The starting design was a 65-residue helical minibinder that rested its second helix against an ABM domain-containing protein from Bacteroidota, contacting both helices and strands of the target.

Target sequence: MITIVAKFIVHKGQESAFLKLIEELGEASRAEDGNIEYVLHKKVDDPSTYCLIEKWKDQAAIDFHNNTPHFTGTVPKIVELAEVSIDLYEPV

Starting binder sequence: MSIAELEQLLKELKADLKQYQKEFAENPGDARLRTLLRWAIIITEVQIPRTKREIKQKKKTEGNQ

A model of the two together, with the target as the first chain:
């Protein structure tokens, strides 16, 4: 199992567009056979900051995900709306 | 940022993109590195046209002086 933590600091006034795109991406991503979890979280004290927590069966599942039309078609649009940072984690 | 600073940033972004793409192609067996490089490529590919638009906008504003 591999965990991806994607942090988004959404540009001022872009929150509704960001949420719509993340919802579309999330619906398709959760339907992938290798996806265990794909959940957007809002930072409690900061209305512009979000954290997407993804759990994937293995690295092959992530490679498949990164080449899907929903990833390749949607992620660039999300990156236009937010500052993005990505971290990978594995179980201890 | 000045026009000169933005033009330097654009040059650096283009060089970074080439380097990320090269590293991605050279490391087919390092799936974790490729995941991180995939995101870096996407981010840089968005930043390049955004920086070009900012340069164009500043040239239009300064050209009206």
């Amino acid at each position: 199992m591999i965990t991806i933590v994607a942090k988004f600091i959404v540009h001022k006034g872009q929150e509704s567009a960001f949420l719509k795109l993340i919802e579309e991406l999330g619906e398709a991503s959760r339907a992938e056979d290798g996806n265990i979890e794909y959940v957007l979280h809002k930072k409690v004290d900061d209305p512009s900051t979000y954290c997407l927590i993804e759990k994937w069966k293995d690295q092959a599942a992530i490679d498949f995900h990164n080449n899907t039309p929903h990833f390749t078609g949607t992620v660039p649009k999300i990156v236009e709306l937010a500052e993005v940072s990505i971290d990978l984690y594995e179980p201890v | 940022m000045s026009i000169a600073e933005l033009e330097q940033l654009l040059k650096e972004l283009k060089a970074d993109l080439k380097q990320y793409q090269k590293e991605f192609a050279e490391n087919p067996g390092d799936a974790r590195l490729r995941t991180l490089l995939r995101w870096a490529i996407i981010i840089t590919e968005v930043q390049i046209p955004r920086t070009k638009r900012e340069i164009k906008q500043k040239k239009k504003t300064e050209g009206n002086q």

At one end of the site, binder Ala31 and Thr35 met target Gln59, and binder Arg32 paired with target Glu90. Further along, binder Leu36, Trp39, Ile42, Ile43 and Val46 covered a hydrophobic surface that included target Phe71, Val75, Val79, Ile86 and Leu88. All structures and outcomes here were computed, and none was confirmed by experiment.

## Trial 1: T61E

T61E left predicted binding about the same. Neither threonine nor glutamate made a lasting target contact from this position near the binder's C-terminus, and the start remained the running best.

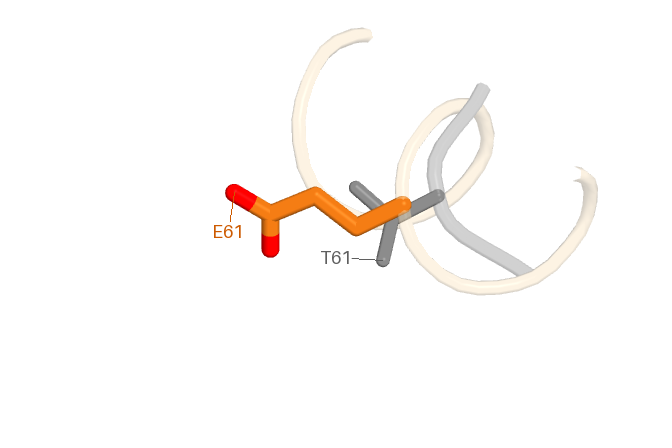
T61E is shown with the old side chain gray and the new one orange; target residues, blue in other close-ups, are too distant to appear. In every panel, a dashed line is a polar contact in that particular model; the text follows the consensus of the predictions, so the two can differ.

## Trial 2: A4E and Q57K

A4E with Q57K made no appreciable difference to the modelled interface and was not kept. The positions, on the binder's first and second helices respectively, stayed clear of the target.

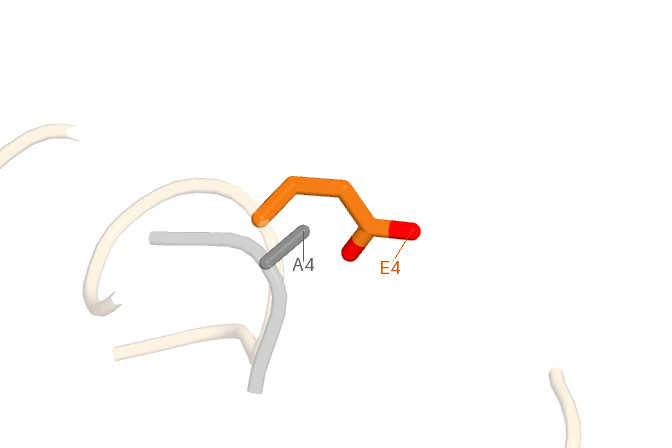
A4E is shown, with no target residue near enough to draw.

## Trial 3: A31G

A31G was predicted to strengthen binding greatly and became the running best. Alanine had rested against target Gln59, whereas glycine hydrogen-bonded to it through the backbone. Glycine usually costs helix stability, but removing the methyl group probably let the binder settle closer to this target helix.

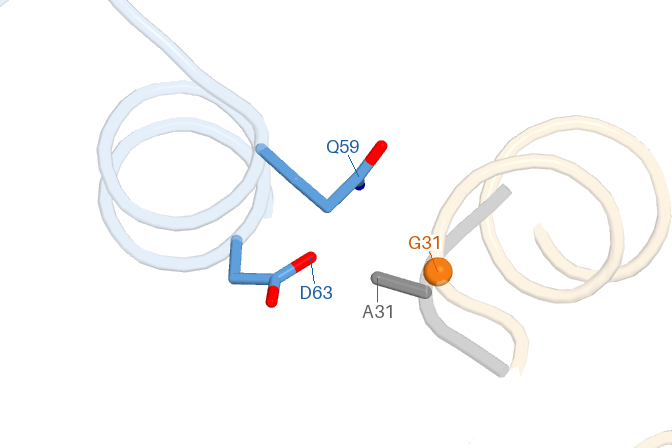
A31G is shown beside target Gln59 and Asp63.

## Trial 4: L36Q and R50F

With L36Q and R50F, predicted affinity decreased. Binder Gln36 kept leucine's contact with target Ile86 but lost Leu88, and binder Phe50 gave up arginine's salt bridge to target Glu83. Either the polar amide on a hydrophobic strand or the missing charge could have been responsible.

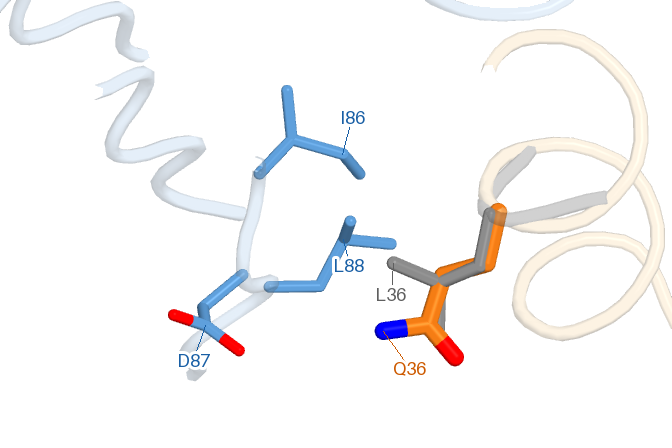
L36Q is shown with target Ile86, Asp87 and Leu88.

## Trial 5: R32K and R38N

R32K with R38N improved the modelled interface, and both were carried forward. Binder Lys32 retained the contact with target Leu88 and the salt bridge to Glu90, adding packing against Ile2 and a backbone hydrogen bond to Gln59. Binder Asn38 only grazed target Asn66 and Phe71, where arginine had packed and bonded to the Asn66 backbone. This trial alone could not apportion the gain.

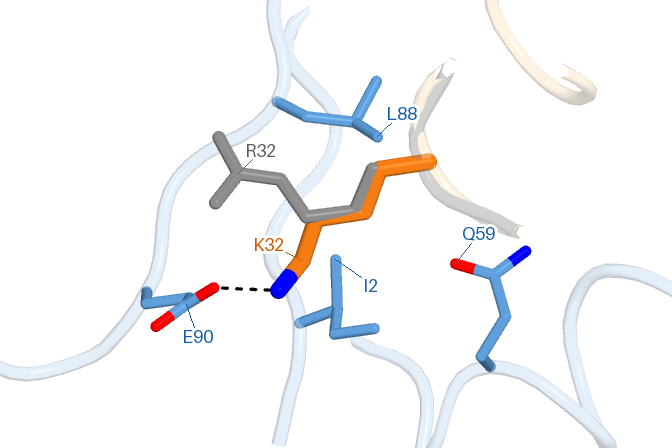
R32K is shown among target Ile2, Gln59, Leu88 and Glu90.

## Trial 6: K32R and W39N

K32R plus W39N was predicted to impair binding severely. Binder Trp39 had spanned target Phe71, Val75, Val84 and Ile86, but asparagine reached only Ile86. Binder Leu36 and Ile42 also lost packing, and Arg32 lacked the backbone bond to target Gln59. A small polar residue plausibly left the hydrophobic centre poorly covered, though it was not tested alone.

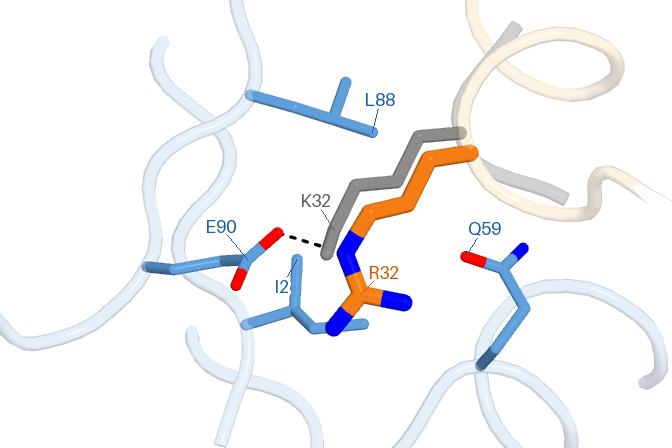
K32R is shown with target Ile2, Gln59, Leu88 and Glu90.

## Trial 7: W39H and I42E

The variant carrying W39H and I42E was expected to be a far weaker binder. It could not be placed reliably, so its contacts were unknown. Both original side chains had lain against target Phe71 and Val75, a surface unlikely to suit a polar ring and a carboxylate.

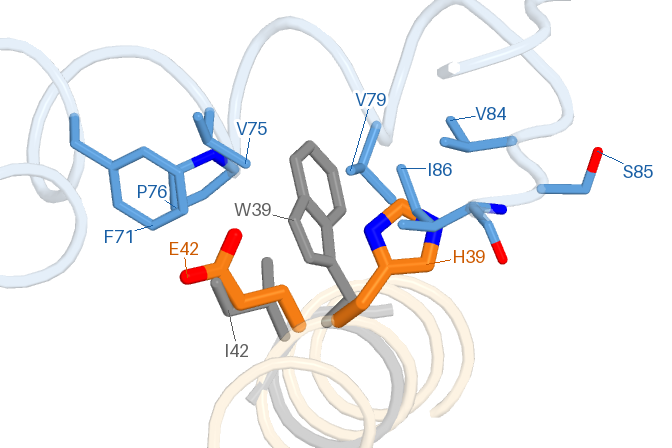
W39H and I42E are laid onto the earlier pose, near target Phe71, Val75, Pro76 and Ile86.

## Trial 8: A4E and K32R

A4E with K32R left predicted affinity essentially unchanged, and the running best stood. Binder Glu4 made no steady contact, while Arg32 kept target Leu88 and Glu90 but lost Ile2 and the backbone bond to Gln59. Lysine's extra contacts therefore seemed dispensable, pointing to R38N as the likelier source of the gain in trial 5.

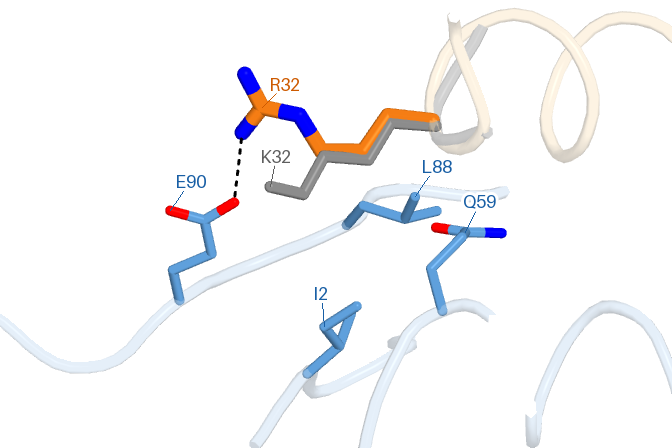
K32R is shown facing target Ile2, Gln59, Leu88 and Glu90.

## Trial 9: G31A

With the reversion G31A, the modelled interface deteriorated sharply. Binder Ala31 packed against target Gln59 and kept its own backbone bond to it, but binder Lys32 lost its bond. Since that loss had been tolerated in trial 8, crowding by the methyl group seemed a better explanation than hydrogen bonding.

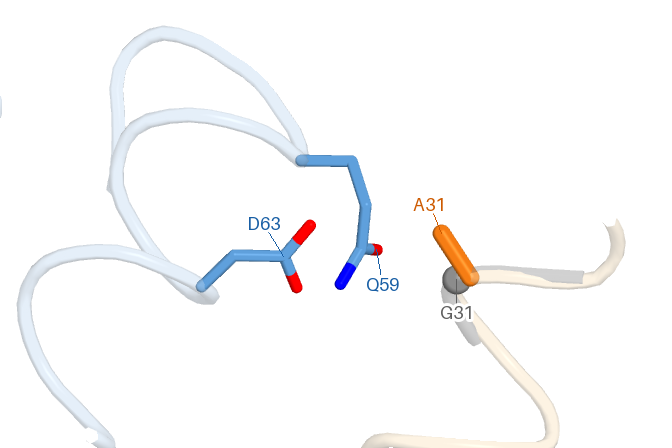
G31A is shown next to target Gln59 and Asp63.

## Trial 10: G31E and R50E

G31E with R50E was predicted to weaken binding greatly. Binder Glu31 pressed on target Gln59 and brought a like charge near Asp63, while binder Lys32 again lost its backbone bond. Binder position 50 merely brushed the target, at His11 before and Glu80 after, so bulk and repulsion at position 31 were the likelier causes.

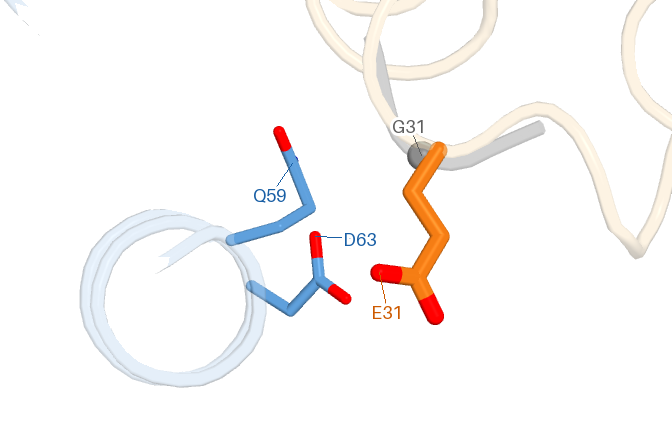
G31E is shown with target Gln59 and Asp63.

## Trial 11: I42T

I42T lowered predicted affinity. Binder Ile42 had touched target Phe71, Val75 and Pro76, and threonine held only Pro76. Both side chains are beta-branched, so the loss probably came from threonine's smaller size and its hydroxyl on a nonpolar patch.

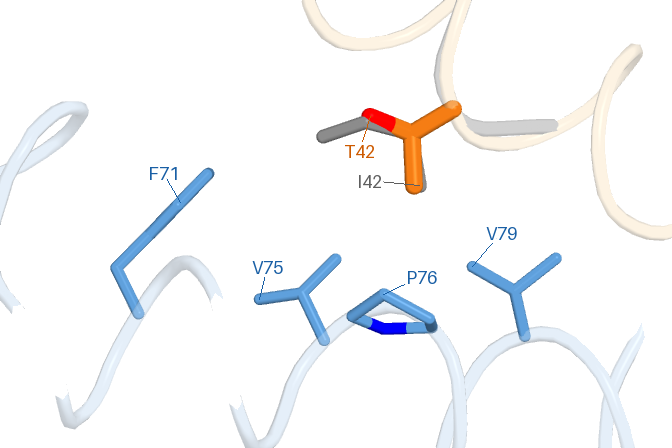
I42T is shown against target Phe71, Val75, Pro76 and Val79.

## Trial 12: G31Y and I43Y

G31Y and I43Y together were predicted to impair binding heavily. No dependable pose emerged, leaving no new contacts to interpret. Tyrosine was presumably too large where even alanine had fared badly, though replacing binder Ile43 against target Val79 may also have hurt.

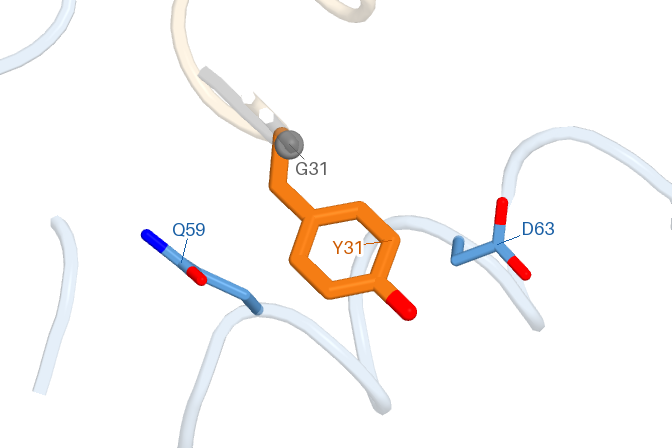
G31Y is shown near target Gln59 and Asp63.

## Trial 13: K32P and N38L

K32P with N38L gave what was expected to be a weaker binder. Binder Pro32 touched only target Gln59, forfeiting the Glu90 salt bridge, and binder Thr35 and Leu36 lost target Ile62 and Leu88 respectively. Proline may have shifted the start of the helix. Binder Leu38 packed against target Asn66 and Phe71 without rescuing the pair.

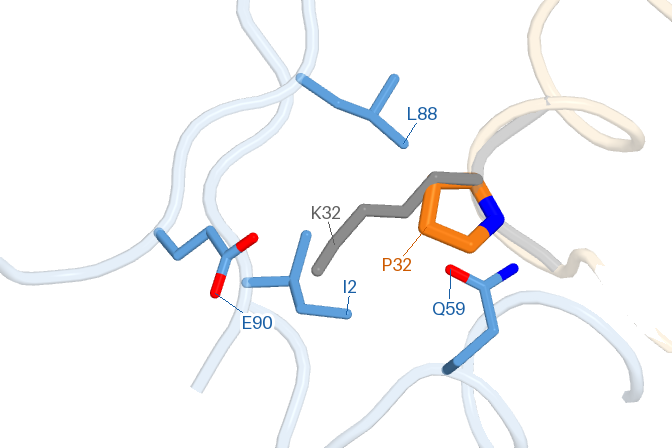
K32P is shown with target Ile2, Gln59, Leu88 and Glu90.

## Trial 14: L36I and N38R

Under L36I and N38R, the modelled interface deteriorated. Binder Ile36 only skimmed target Ile86 and Leu88, suggesting that leucine's shape fitted the strand better. Binder Arg38 regained its packing and its bond to the target Asn66 backbone, but arginine had also been on the losing side in trial 5, so either mutation could have contributed.

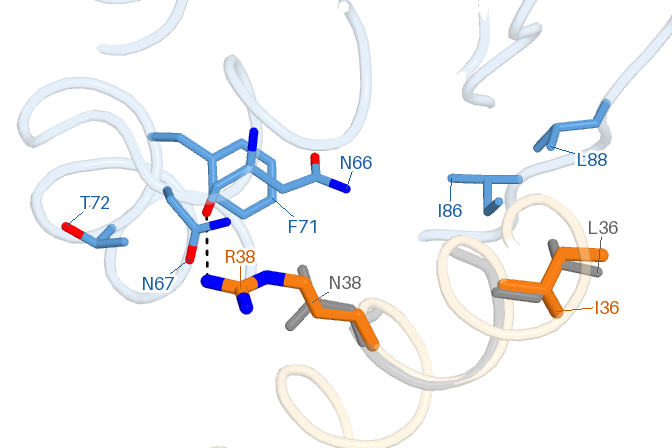
N38R and L36I are shown with target Asn66, Phe71, Ile86 and Leu88.

## Trial 15: W39M and Q47K

W39M with Q47K increased predicted affinity, and both entered the running best. Binder Met39 kept target Val75 and Ile86 but released Phe71 and Val84, the latter now picked up by binder Ile43. Binder Lys47 formed a salt bridge to target Glu83, where glutamine had made no lasting contact. The flexible hydrophobic side chain, the new charge pair or both may have helped.

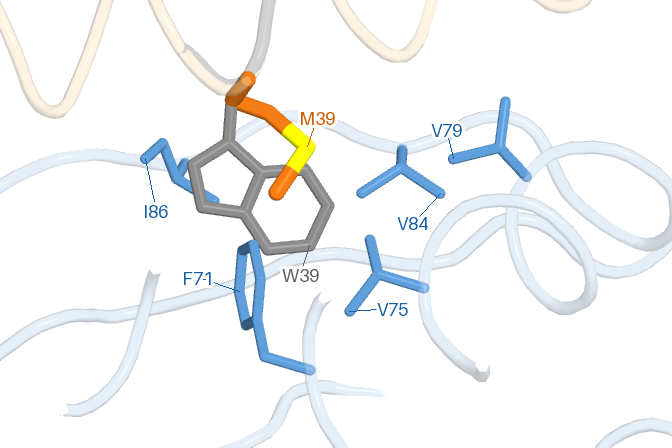
W39M is shown among target Phe71, Val75, Val79, Val84 and Ile86.

## Trial 16: G31L and L36F

G31L with L36F was predicted to weaken binding drastically. Binder Phe36 still covered target Ile86 and Leu88, but binder Leu31 traded the backbone bond to target Gln59 for packing. Binder Thr35 switched its hydrogen bond from target Gln59 to Asp63 and, like binder Lys32, lost target Leu88. This suggested that added bulk had displaced the helix.

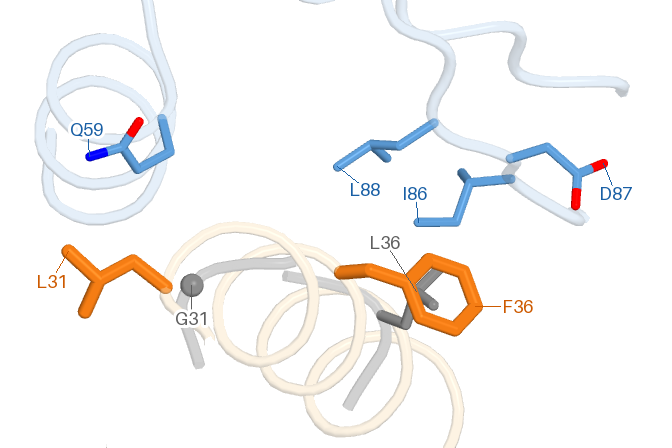
L36F and G31L are shown with target Gln59, Ile86, Asp87 and Leu88.

## The resulting design

The best design overall came from trial 15. It carried A31G, R32K, R38N, W39M and Q47K, had a confidently modelled interface, and was expected to be a far stronger binder than the start.

Final binder sequence: MSIAELEQLLKELKADLKQYQKEFAENPGDGKLRTLLNMAIIITEVKIPRTKREIKQKKKTEGNQ

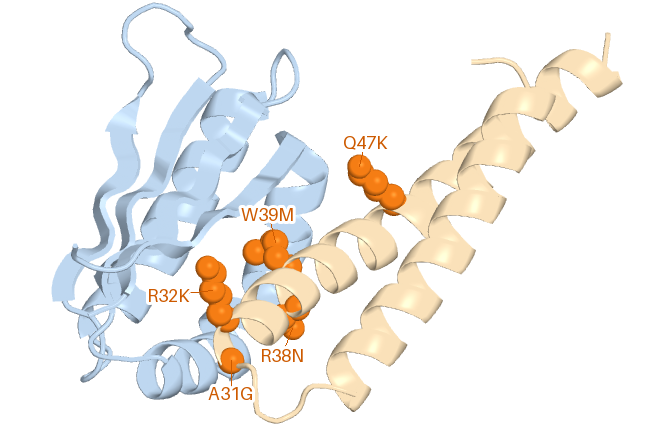
The final complex is shown with the target pale blue, the binder pale orange and side chains that differ from the start as orange spheres.

## What the predictions favored

The clearest preference was for glycine at binder position 31, opposite target Gln59. Every variant with a side chain there fared far worse. Nearby, the predictions accepted lysine or arginine at 32, although the salt bridge to target Glu90 was absent from the final model. Asparagine seemed preferable to arginine at 38, for reasons the contacts did not explain.

Across the hydrophobic centre, the favored binder had Leu36 on target Ile86 and Leu88, a sizeable nonpolar residue such as methionine or tryptophan at 39, and Ile42 on target Phe71, Val75 and Pro76. Binder Thr35, Ile43 and Val46 also carried the interface but were never varied alone, and Lys47 offered a positive charge to target Glu83. The things to avoid, mostly judged from paired mutations, were bulk at 31, proline at 32, and polar or acidic side chains at 36, 39 and 42.